# Antibody side chains at a polar, loop-rich site on ribosomal protein uL13

The site on large ribosomal subunit protein uL13 poses a problem of polar recognition. Its loops present carboxylates, amides and exposed backbone, with small hydrophobic patches between them. An antibody Fv covering this surface has to replace the hydrogen bonds these groups make with water. All structures and outcomes here are model predictions, and experiments might show different effects on binding.

Target sequence: MRTYSPKPGDVTRQWHVIDAQDVVLGRLATTAASILRGKHKPIYAPHVDTGDFVIIINADKVHLSGNKRTQKMAYRHSGYPGGLRSVRYDELLDKNPEKAVEKAIKGMLPKNSLGRQMLSKLKVYKGDQHPHGAQQPQPFEITQVAQ

Starting Fv: VH: QVQLQQSDAELVKPGASVKISCKASGYDFDDFALHWVKQKPEQGLEWIGYILHDDDYTKYNEKFKGKATLTADKSSSTAYMQLNSLTSEDSAVYFCKMGSPAYWGQGTTLTVSS VL: DIVMTQSQKFMSTSLGNRVSVTCKASQNVGRSVAWFQQKPGQSPKTLIYSATLRKSGVPDRFTGSGSGTDFTLTINNVQSEDLAEYFCQQSHSYPYTFGGGTKLEIK

This is the structural model for those sequences.
């Protein structure tokens, strides 16, 4: 078998929908990040975005354990020296679940332009509907992936 | 394979307590809420509550507060439901379910008889 | 509590027919509805979640539709193994609640 190194134009991308209900945030984020990176594909390569589009619905119903609800912090930088800000993840999840889920996933992607490209394929929705019906997204079931 | 294996059927007297177990395999037990559901013969299903076993965070249907206590053992990937002060109204089949979308345990039949 | 109503307790059909099981919520539940199949003596099995998403391994003759308050599970080309009781469940608001069930019988 010859070594295959995919070029950007060779990648066919699928759309997946993941229901966040009953899933702990950490597992949701690792699963979504893996799909965005293309780790589920045989053509996966660390230097090429082979990933798929990921739609997350019911982001407001993702679980964050009690300890993590009070102890886990989300960080952002204000742009000023000494401007690192933090907010409790439970507060972020309560006020802006779409951002909370997005931040958790972003933290598991490469911190470069490739990672930003991967993140652009992520669509997170608070409620149980999304506008991407035309893309015919297929259900992705976290429970079936035993990792 | 994802499996939820529940403890055997129980026959108990009124006023007693019982502890039903649900052992998960093929999951990472920390990754999903584990729910408990009651089914009375010839009747519908009732949601009891869930547990996040990582830190034993629980949420109960108000109807079952004081009746049911949910716990978990991380080391054995086993969730437990204790039912207290049993009456004939507690005779039912009890299911655990876990996952997204959920898989169901085989059920545990509880019979409360004088 | 949100009441989920399955108005028909029993339905009869013949092999190969199309049947629709309905479920009505007492208030808007969006698409947060699941459908379960329970054969006699067995635990429930998930068929549909999020109103329309088919669980892996479920035959494509099972389809879910609806949003808001009115939901339908449609079984096309009914097979003998479809003899079961069917339940809807809402997961929009705590406590989660189930419909009363619809038993499907085959003539």
């Amino acid at each position: 078998m010859r070594t295959y190194s995919p070029k950007p134009g060779d990648v066919t991308r699928q759309w997946h929908v993941i229901d966040a209900q009953d899933v702990v945030l950490g597992r949701l984020a690792t699963t979504a990040a893996s799909i965005l990176r293309g780790k589920h594909k045989p053509i996966y390569a660390p230097h090429v975005d082979t990933g798929d589009f990921v739609i997350i619905i019911n982001a407001d119903k993702v679980h964050l354990s009690g300890n993590k609800r009070t102890q886990k912090m989300a960080y952002r930088h204000s742009g000023y020296p000494g401007g690192l800000r933090s907010v409790r993840y439970d507060e972020l999840l309560d006020k802006n679940p779409e951002k909370a889920v997005e931040k958790a996933i972003k933290g598991m992607l490469p911190k470069n332009s490739l990672g930003r490209q991967m993140l652009s394929k992520l669509k997170v929705y608070k409620g149980d509907q999304h506008p991407h019906g035309a893309q015919q997204p297929q259900p992705f079931e976290i429970t079936q992936v035993a990792q | 394979q994802v499996q939820l294996q529940q403890s055997d059927a129980e026959l108990v007297k009124p006023g007693a307590s019982v502890k039903i177990s649900c052992k998960a395999s093929g999951y990472d037990f920390d990754d999903f809420a584990l729910h408990w559901v009651k089914q009375k013969p010839e009747q519908g299903l009732e949601w009891i509550g869930y547990i996040l076993h990582d830190d034993d965070y629980t949420k109960y249907n108000e109807k079952f507060k004081g009746k049911a206590t949910l716990t978990a053992d991380k080391s054995s990937s086993t969730a437990y439901m204790q039912l207290n002060s049993l009456t004939s109204e507690d005779s039912a089949v009890y299911f655990c379910k876990m996952g997204s979308p959920a898989y169901w345990g085989q059920g545990t039949t509880l019979t409360v008889s004088s | 509590d949100i009441v989920m109503t399955q108005s028909q307790k029993f339905m009869s059909t013949s092999l190969g027919n199309r049947v629709s099981v309905t479920c009505k919520a007492s208030q808007n539940v969006g698409r947060s509805v699941a459908w379960f199949q329970q054969k006699p003596g067995q635990s429930p099995k998930t068929l549909i979640y999020s109103a329309t998403l088919r669980k892996s391994g479920v035959p494509d003759r099972f389809t879910g539709s609806g949003s808001g308050t009115d939901f339908t599970l449609t079984i096309n080309n009914v097979q003998s193994e479809d003899l079961a009781e069917y339940f809807c469940q809402q997961s929009h608001s705590y406590p989660y609640t189930f419909g009363g069930g619809t038993k499907l019988e085959i003539k």

Numbering is sequential along each chain. Antibody residues are marked heavy or light, and unmarked residues belong to the target. Each design applies its swaps to the incumbent, the best design so far.

## Around D128, Q21 and D19

Design 1 is light R31K + light S91T + light Y96H. Light R31 lies against D128 and Q129 and bonds to D128 through its backbone, light S91 hydrogen-bonds to Q21, and light Y96 grazes Q21. Predicted binding is improved, and this becomes the incumbent. The lysine keeps the backbone bond and Q129 packing, the histidine remains peripheral, and the threonine holds Q21 through both backbone and side chain. Heavy S100 also gains a bond to the D19 side chain. Better polar pairing may explain the gain, but no single swap can be credited.

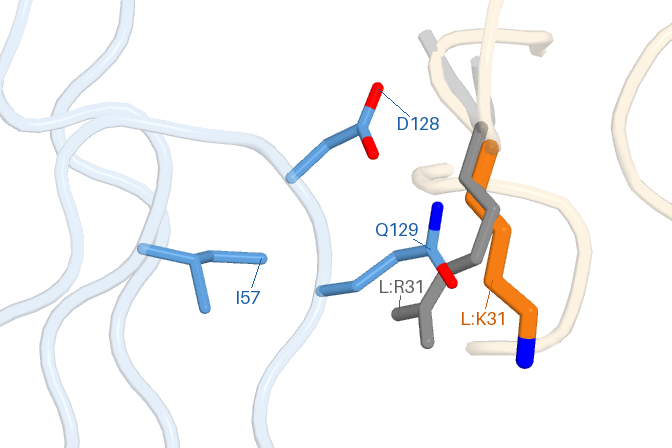
Light R31K beside I57, D128 and Q129, with the old side chain gray, the new one orange and target residues blue. Only one of the repeated predictions is pictured each time, with dashes for its possible hydrogen bonds; the discussion ignores those that don't recur across predictions.

Design 2 combines heavy D55I + heavy S100A + light Y49T. Heavy D55 rests on G66, heavy S100 bonds to D19, and light Y49 skirts D19, P139 and E141. The combination is predicted to weaken binding greatly and is dropped. The isoleucine packs against S65 and G66, but the alanine loses D19 and the threonine makes no lasting contact. Two smaller side chains may leave the surface near D19 poorly filled, although the isoleucine could also contribute.

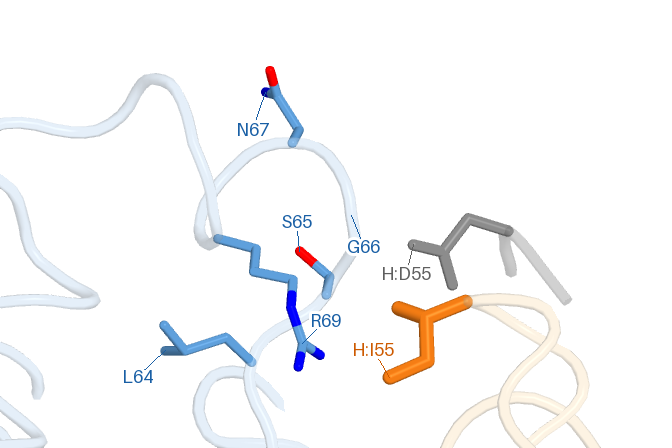
Heavy D55I with target residues L64, S65, G66, N67 and R69.

## R27, H63 and the V17–P139 patch

Design 3 tests heavy D31E. This CDR-H1 aspartate forms a salt bridge with R27 and a backbone-to-backbone bond with V24. Predicted binding is unchanged, so the incumbent stays. The glutamate keeps the V24 bond and R27 packing but loses the salt bridge, while contacts shift elsewhere. The ion pair may be worth little, as is common where water competes for the charges.

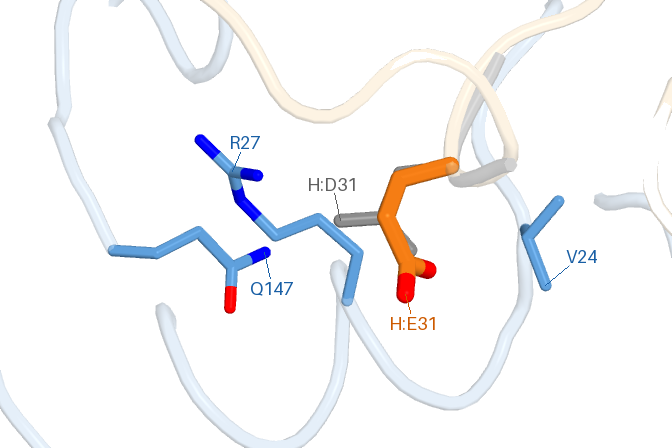
Heavy D31E near V24, R27 and Q147.

Design 4 makes the swap heavy Y50H, at a CDR-H2 tyrosine that leans on H63. The calculation shows no clear preference, and the tyrosine is retained. The smaller ring hardly reaches H63, suggesting that this contact contributes little.

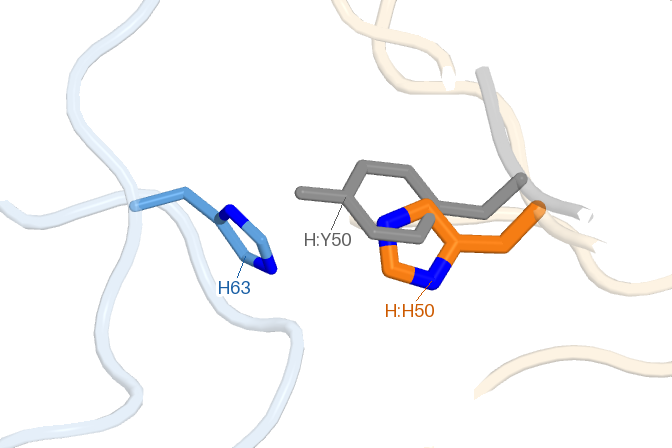
Heavy Y50H next to H63.

Design 5 pairs heavy D55N + light L53F. The aspartate sits against G66, and the leucine, in CDR-L2, covers V17 and P139. The pair is predicted to strengthen binding, and both swaps are carried forward. The asparagine has no persistent target contact, while the phenylalanine covers the same patch as the leucine. A broader ring may bury valine and proline more fully, or removing the aspartate's charge may help; the two effects are not separated.

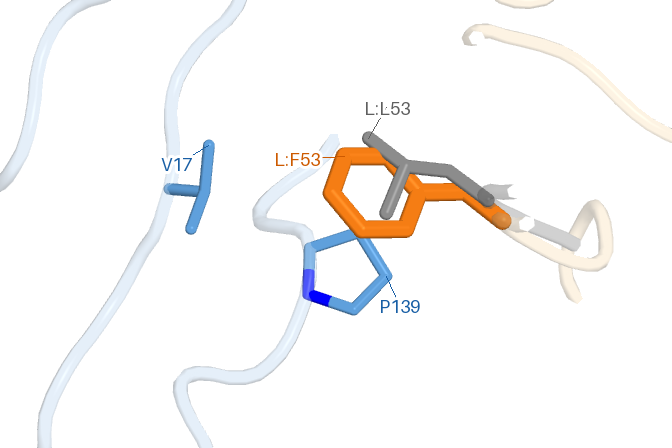
Light L53F at V17 and P139.

## The D19–V24 stretch and its flanks

Design 6 introduces heavy A33N + light S56N + light T91S. Heavy A33 packs against D22 and bonds to its backbone, light S56 uses its own backbone to bond to E141, and light T91 holds Q21. Predicted binding stays about level, and none of the swaps is kept. Heavy N33 adds hydrogen bonds to D22 and H63, light N56 adds them to E141 and Q144, and light S91 gives up the backbone bond to Q21. The new bonds may only repay the cost of displacing water, or offset the loss at Q21.

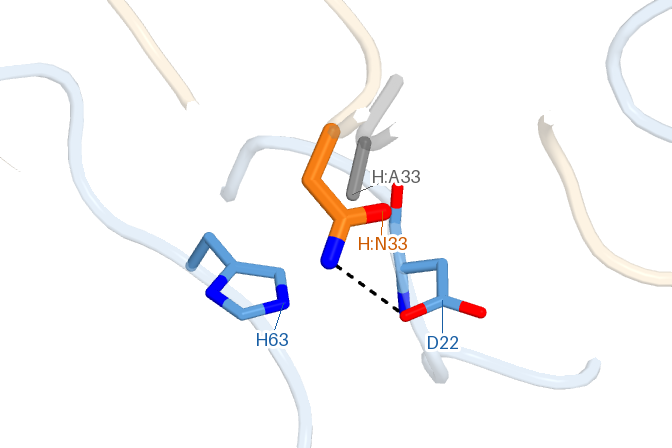
Heavy A33N beside D22 and H63.

Design 7 is heavy S100V, replacing the CDR-H3 serine that bonds to and packs against D19. The swap is neutral in the calculation and is not adopted. Valine keeps the packing without the bond, and light T91 loses its side-chain bond to Q21. The serine hydroxyl therefore seems dispensable, at least when the space is filled, so its loss alone is an unlikely explanation for design 2.

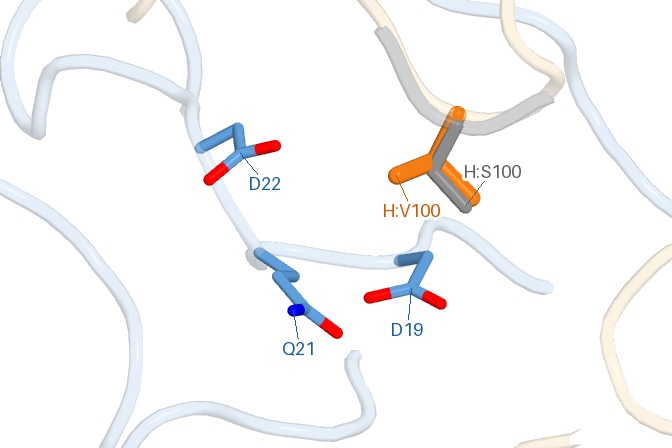
Heavy S100V among D19, Q21 and D22.

Design 8 joins heavy D31N + heavy Y50F, at the residues that pair with R27 and lean on H63, respectively. Predicted binding is essentially unchanged, and the incumbent stands. The asparagine preserves the V24 backbone bond and R27 packing without a salt bridge, and the phenylalanine still meets H63. Together with designs 3 and 4, this suggests that neither the charge nor the hydroxyl is needed.

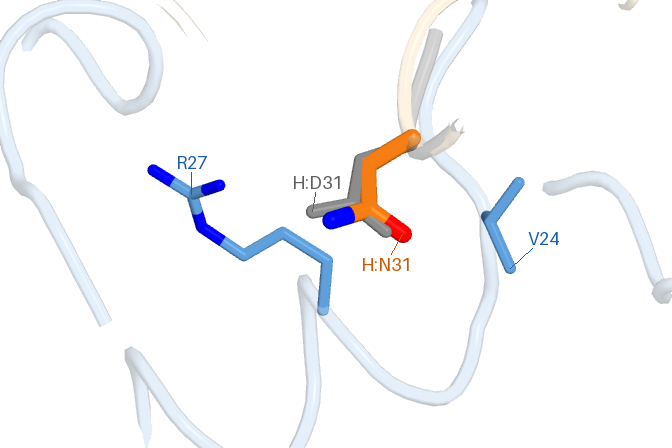
Heavy D31N with V24 and R27.

Design 9 carries heavy Y57K + light K31L. The tyrosine only brushes R69, whereas the lysine packs on Q129 and bonds through its backbone to D128. The calculation rates this about equal to the incumbent, which remains. Heavy K57 grazes H63, and light L31 reproduces the lysine's contacts. Light position 31 appears to work through its backbone and aliphatic carbons, with little need for a positive charge.

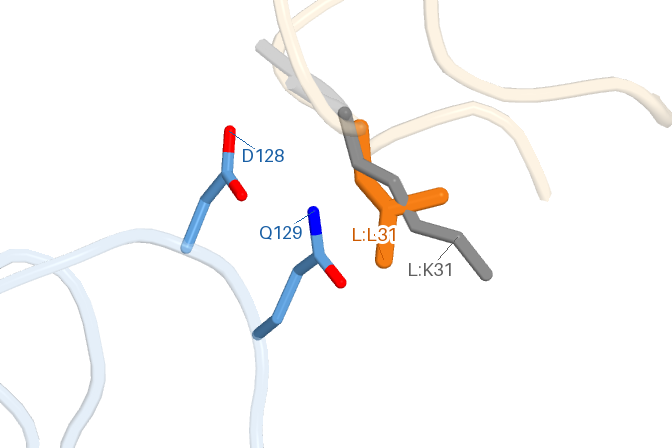
Light K31L beside D128 and Q129.

Design 10 is light V29I + light Y49H. Both original residues are marginal contacts, the valine near D128 and the framework tyrosine near P139 and E141. Predicted binding is reduced, and the swaps are discarded. The replacements are just as marginal, but the side-chain bonds from heavy S100 to D19 and from light T91 to Q21 disappear. Design 7 loses both without penalty, so the contacts do not explain the decline. An indirect effect on loop support is possible.

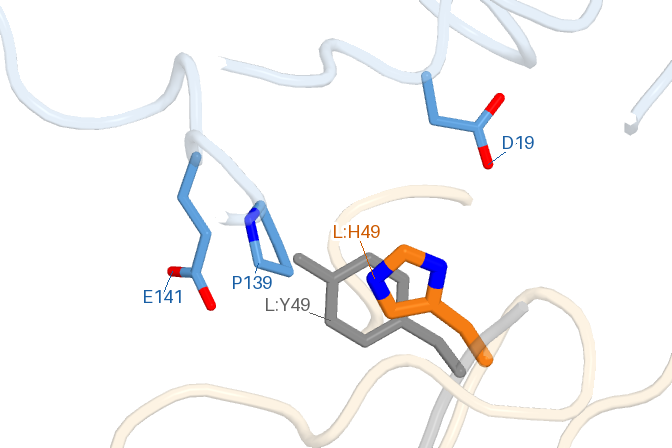
Light Y49H near D19, P139 and E141.

## CDR-H1 at D22, H63 and V24

Design 11 tests heavy A33L, where the alanine packs against D22 and shares a backbone bond with it. The swap is favored by the calculation and gives a new incumbent. Leucine keeps both interactions and extends to H63. The neighbors rearrange: heavy Y57 now packs on and bonds to H63, heavy L52 moves from H63 to V24, and heavy Y50 lets go of H63. A larger nonpolar side chain probably fills the space between D22 and H63 at less desolvation cost than the asparagine of design 6.

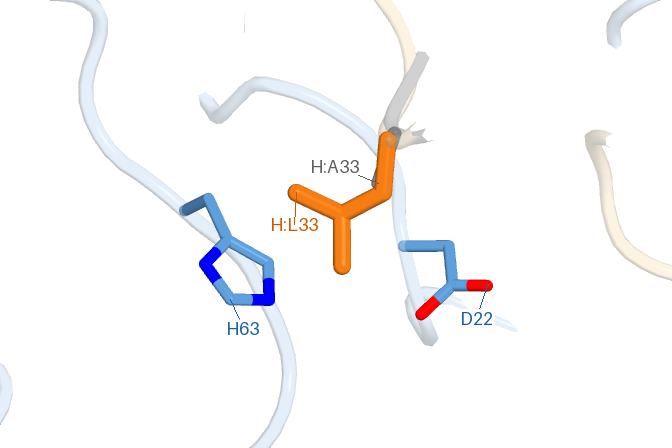
Heavy A33L at D22 and H63.

Design 12 combines heavy D30N + heavy L33V. The aspartate lies just within reach of V24, and the leucine spans D22 and H63. No clear change in binding is predicted, so the leucine design is retained. The asparagine stays peripheral and the valine contacts both of the leucine's partners, while heavy Y50 returns to H63 and heavy Y57 shifts to G66. Either branched aliphatic residue seems able to fill this space.

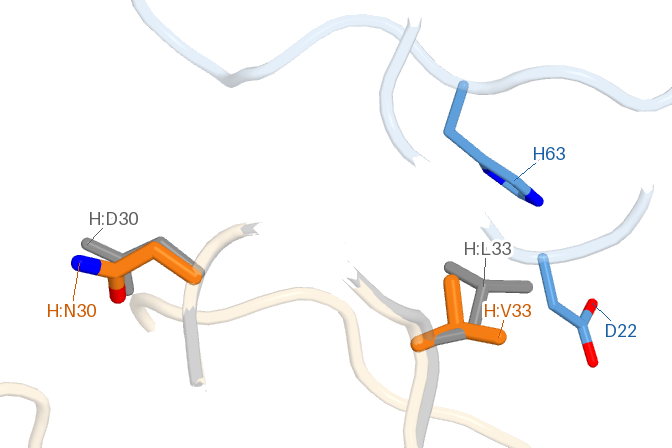
Heavy L33V and heavy D30N, with target residues D22 and H63.

Design 13 is heavy D30S, again at the aspartate that skims V24. Predicted binding holds steady, and the swap is left out. Serine makes equally slight contact, consistent with a position that contributes little to the interface.

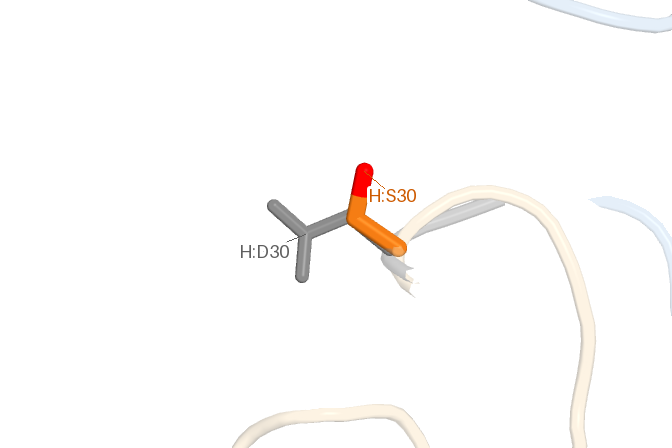
Heavy D30S, with no target residue close enough to be drawn.

## D128 and the E141–Q144 edge

Design 14 pairs light S32Y + light Y49F. The CDR-L1 serine bonds to D128 through both its backbone and hydroxyl, and the tyrosine lies loosely by D19, P139 and E141. The calculation strongly disfavors the pair, and the incumbent is kept. Light Y32 packs against Q21, N58, K61 and D128 and bonds to N58, yet loses the bonds to D128. Light T91 also loses its backbone bond to Q21, while light F49 remains marginal. The bulky ring at light position 32 plausibly disrupts a close polar fit, although the lost hydroxyl at light position 49 may share the blame.

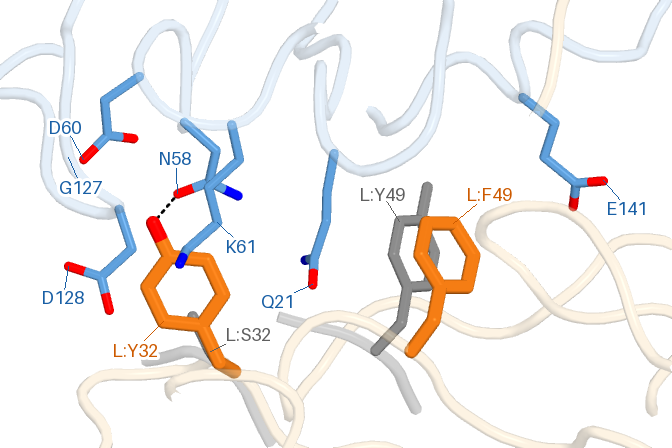
Light S32Y and light Y49F with Q21, N58, D60, K61, G127, D128 and E141.

Design 15 comprises heavy D28W + light S50T + light S56Y. Heavy D28 grazes R27, light S50 lies loosely near D19 and I57, and light S56 bonds to E141 and Q144. Predicted binding is much the same, and the incumbent stays. The tryptophan packs on R27 and I142 and the threonine bonds to D19, but the tyrosine retains only the backbone bond to E141. Gains and losses may cancel, or these contacts may all matter little.

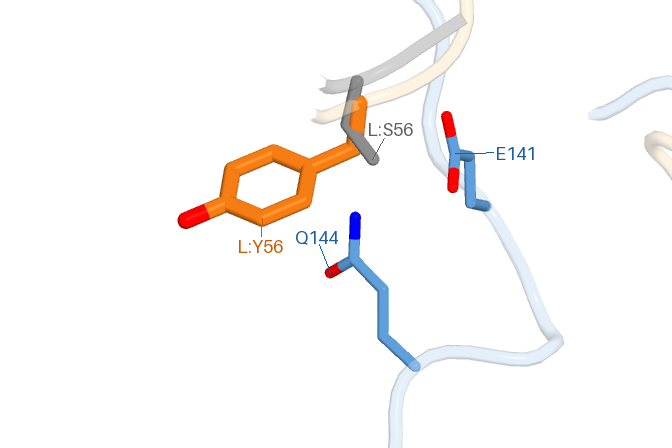
Light S56Y beside E141 and Q144.

## The assembled interface

The best overall is design 11, with predicted binding far better than that of the starting Fv and a confidently modelled interface. It carries heavy A33L + heavy D55N + light R31K + light L53F + light S91T + light Y96H.

Its sequence: VH: QVQLQQSDAELVKPGASVKISCKASGYDFDDFLLHWVKQKPEQGLEWIGYILHDNDYTKYNEKFKGKATLTADKSSSTAYMQLNSLTSEDSAVYFCKMGSPAYWGQGTTLTVSS VL: DIVMTQSQKFMSTSLGNRVSVTCKASQNVGKSVAWFQQKPGQSPKTLIYSATFRKSGVPDRFTGSGSGTDFTLTINNVQSEDLAEYFCQQTHSYPHTFGGGTKLEIK

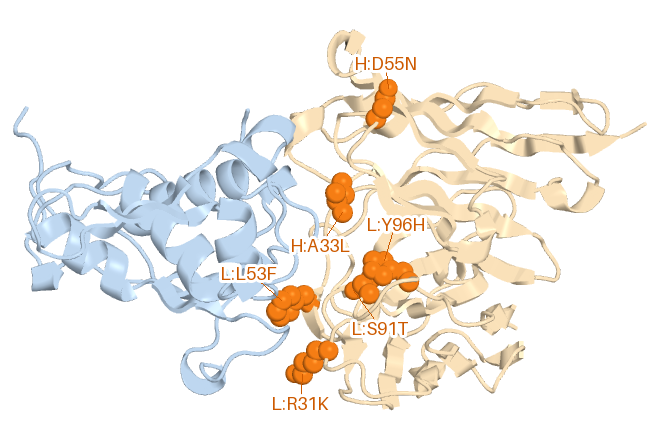
The whole final complex, with the target pale blue, the binder pale orange and side chains that differ from the start as orange spheres.

## What the target wants

The predictions favor a polar core supplemented by well-placed hydrophobic packing. CDR-H1 pairs its backbone with D22 and V24, heavy H35 bonds to D22, and heavy F32 covers V23, I142 and T143, although these interactions are never removed to test them. The clearest preference is for a branched aliphatic residue at heavy 33, reaching D22 and H63. Phenylalanine at light 53 over V17 and P139, a small hydroxyl residue at light 32 facing D128, and serine or threonine at light 91 facing Q21 are supported only by combined swaps.

Heavy positions 30, 31 and 50 and light position 31 tolerate the alternatives tried, and heavy 100 accepts serine or valine against D19. The calculations argue for avoiding bulk at light 32 and for keeping light Y49, since every design that replaces this tyrosine fares worse, though always alongside other swaps. Extra hydrogen bonds or aromatic contacts do not by themselves ensure a predicted gain.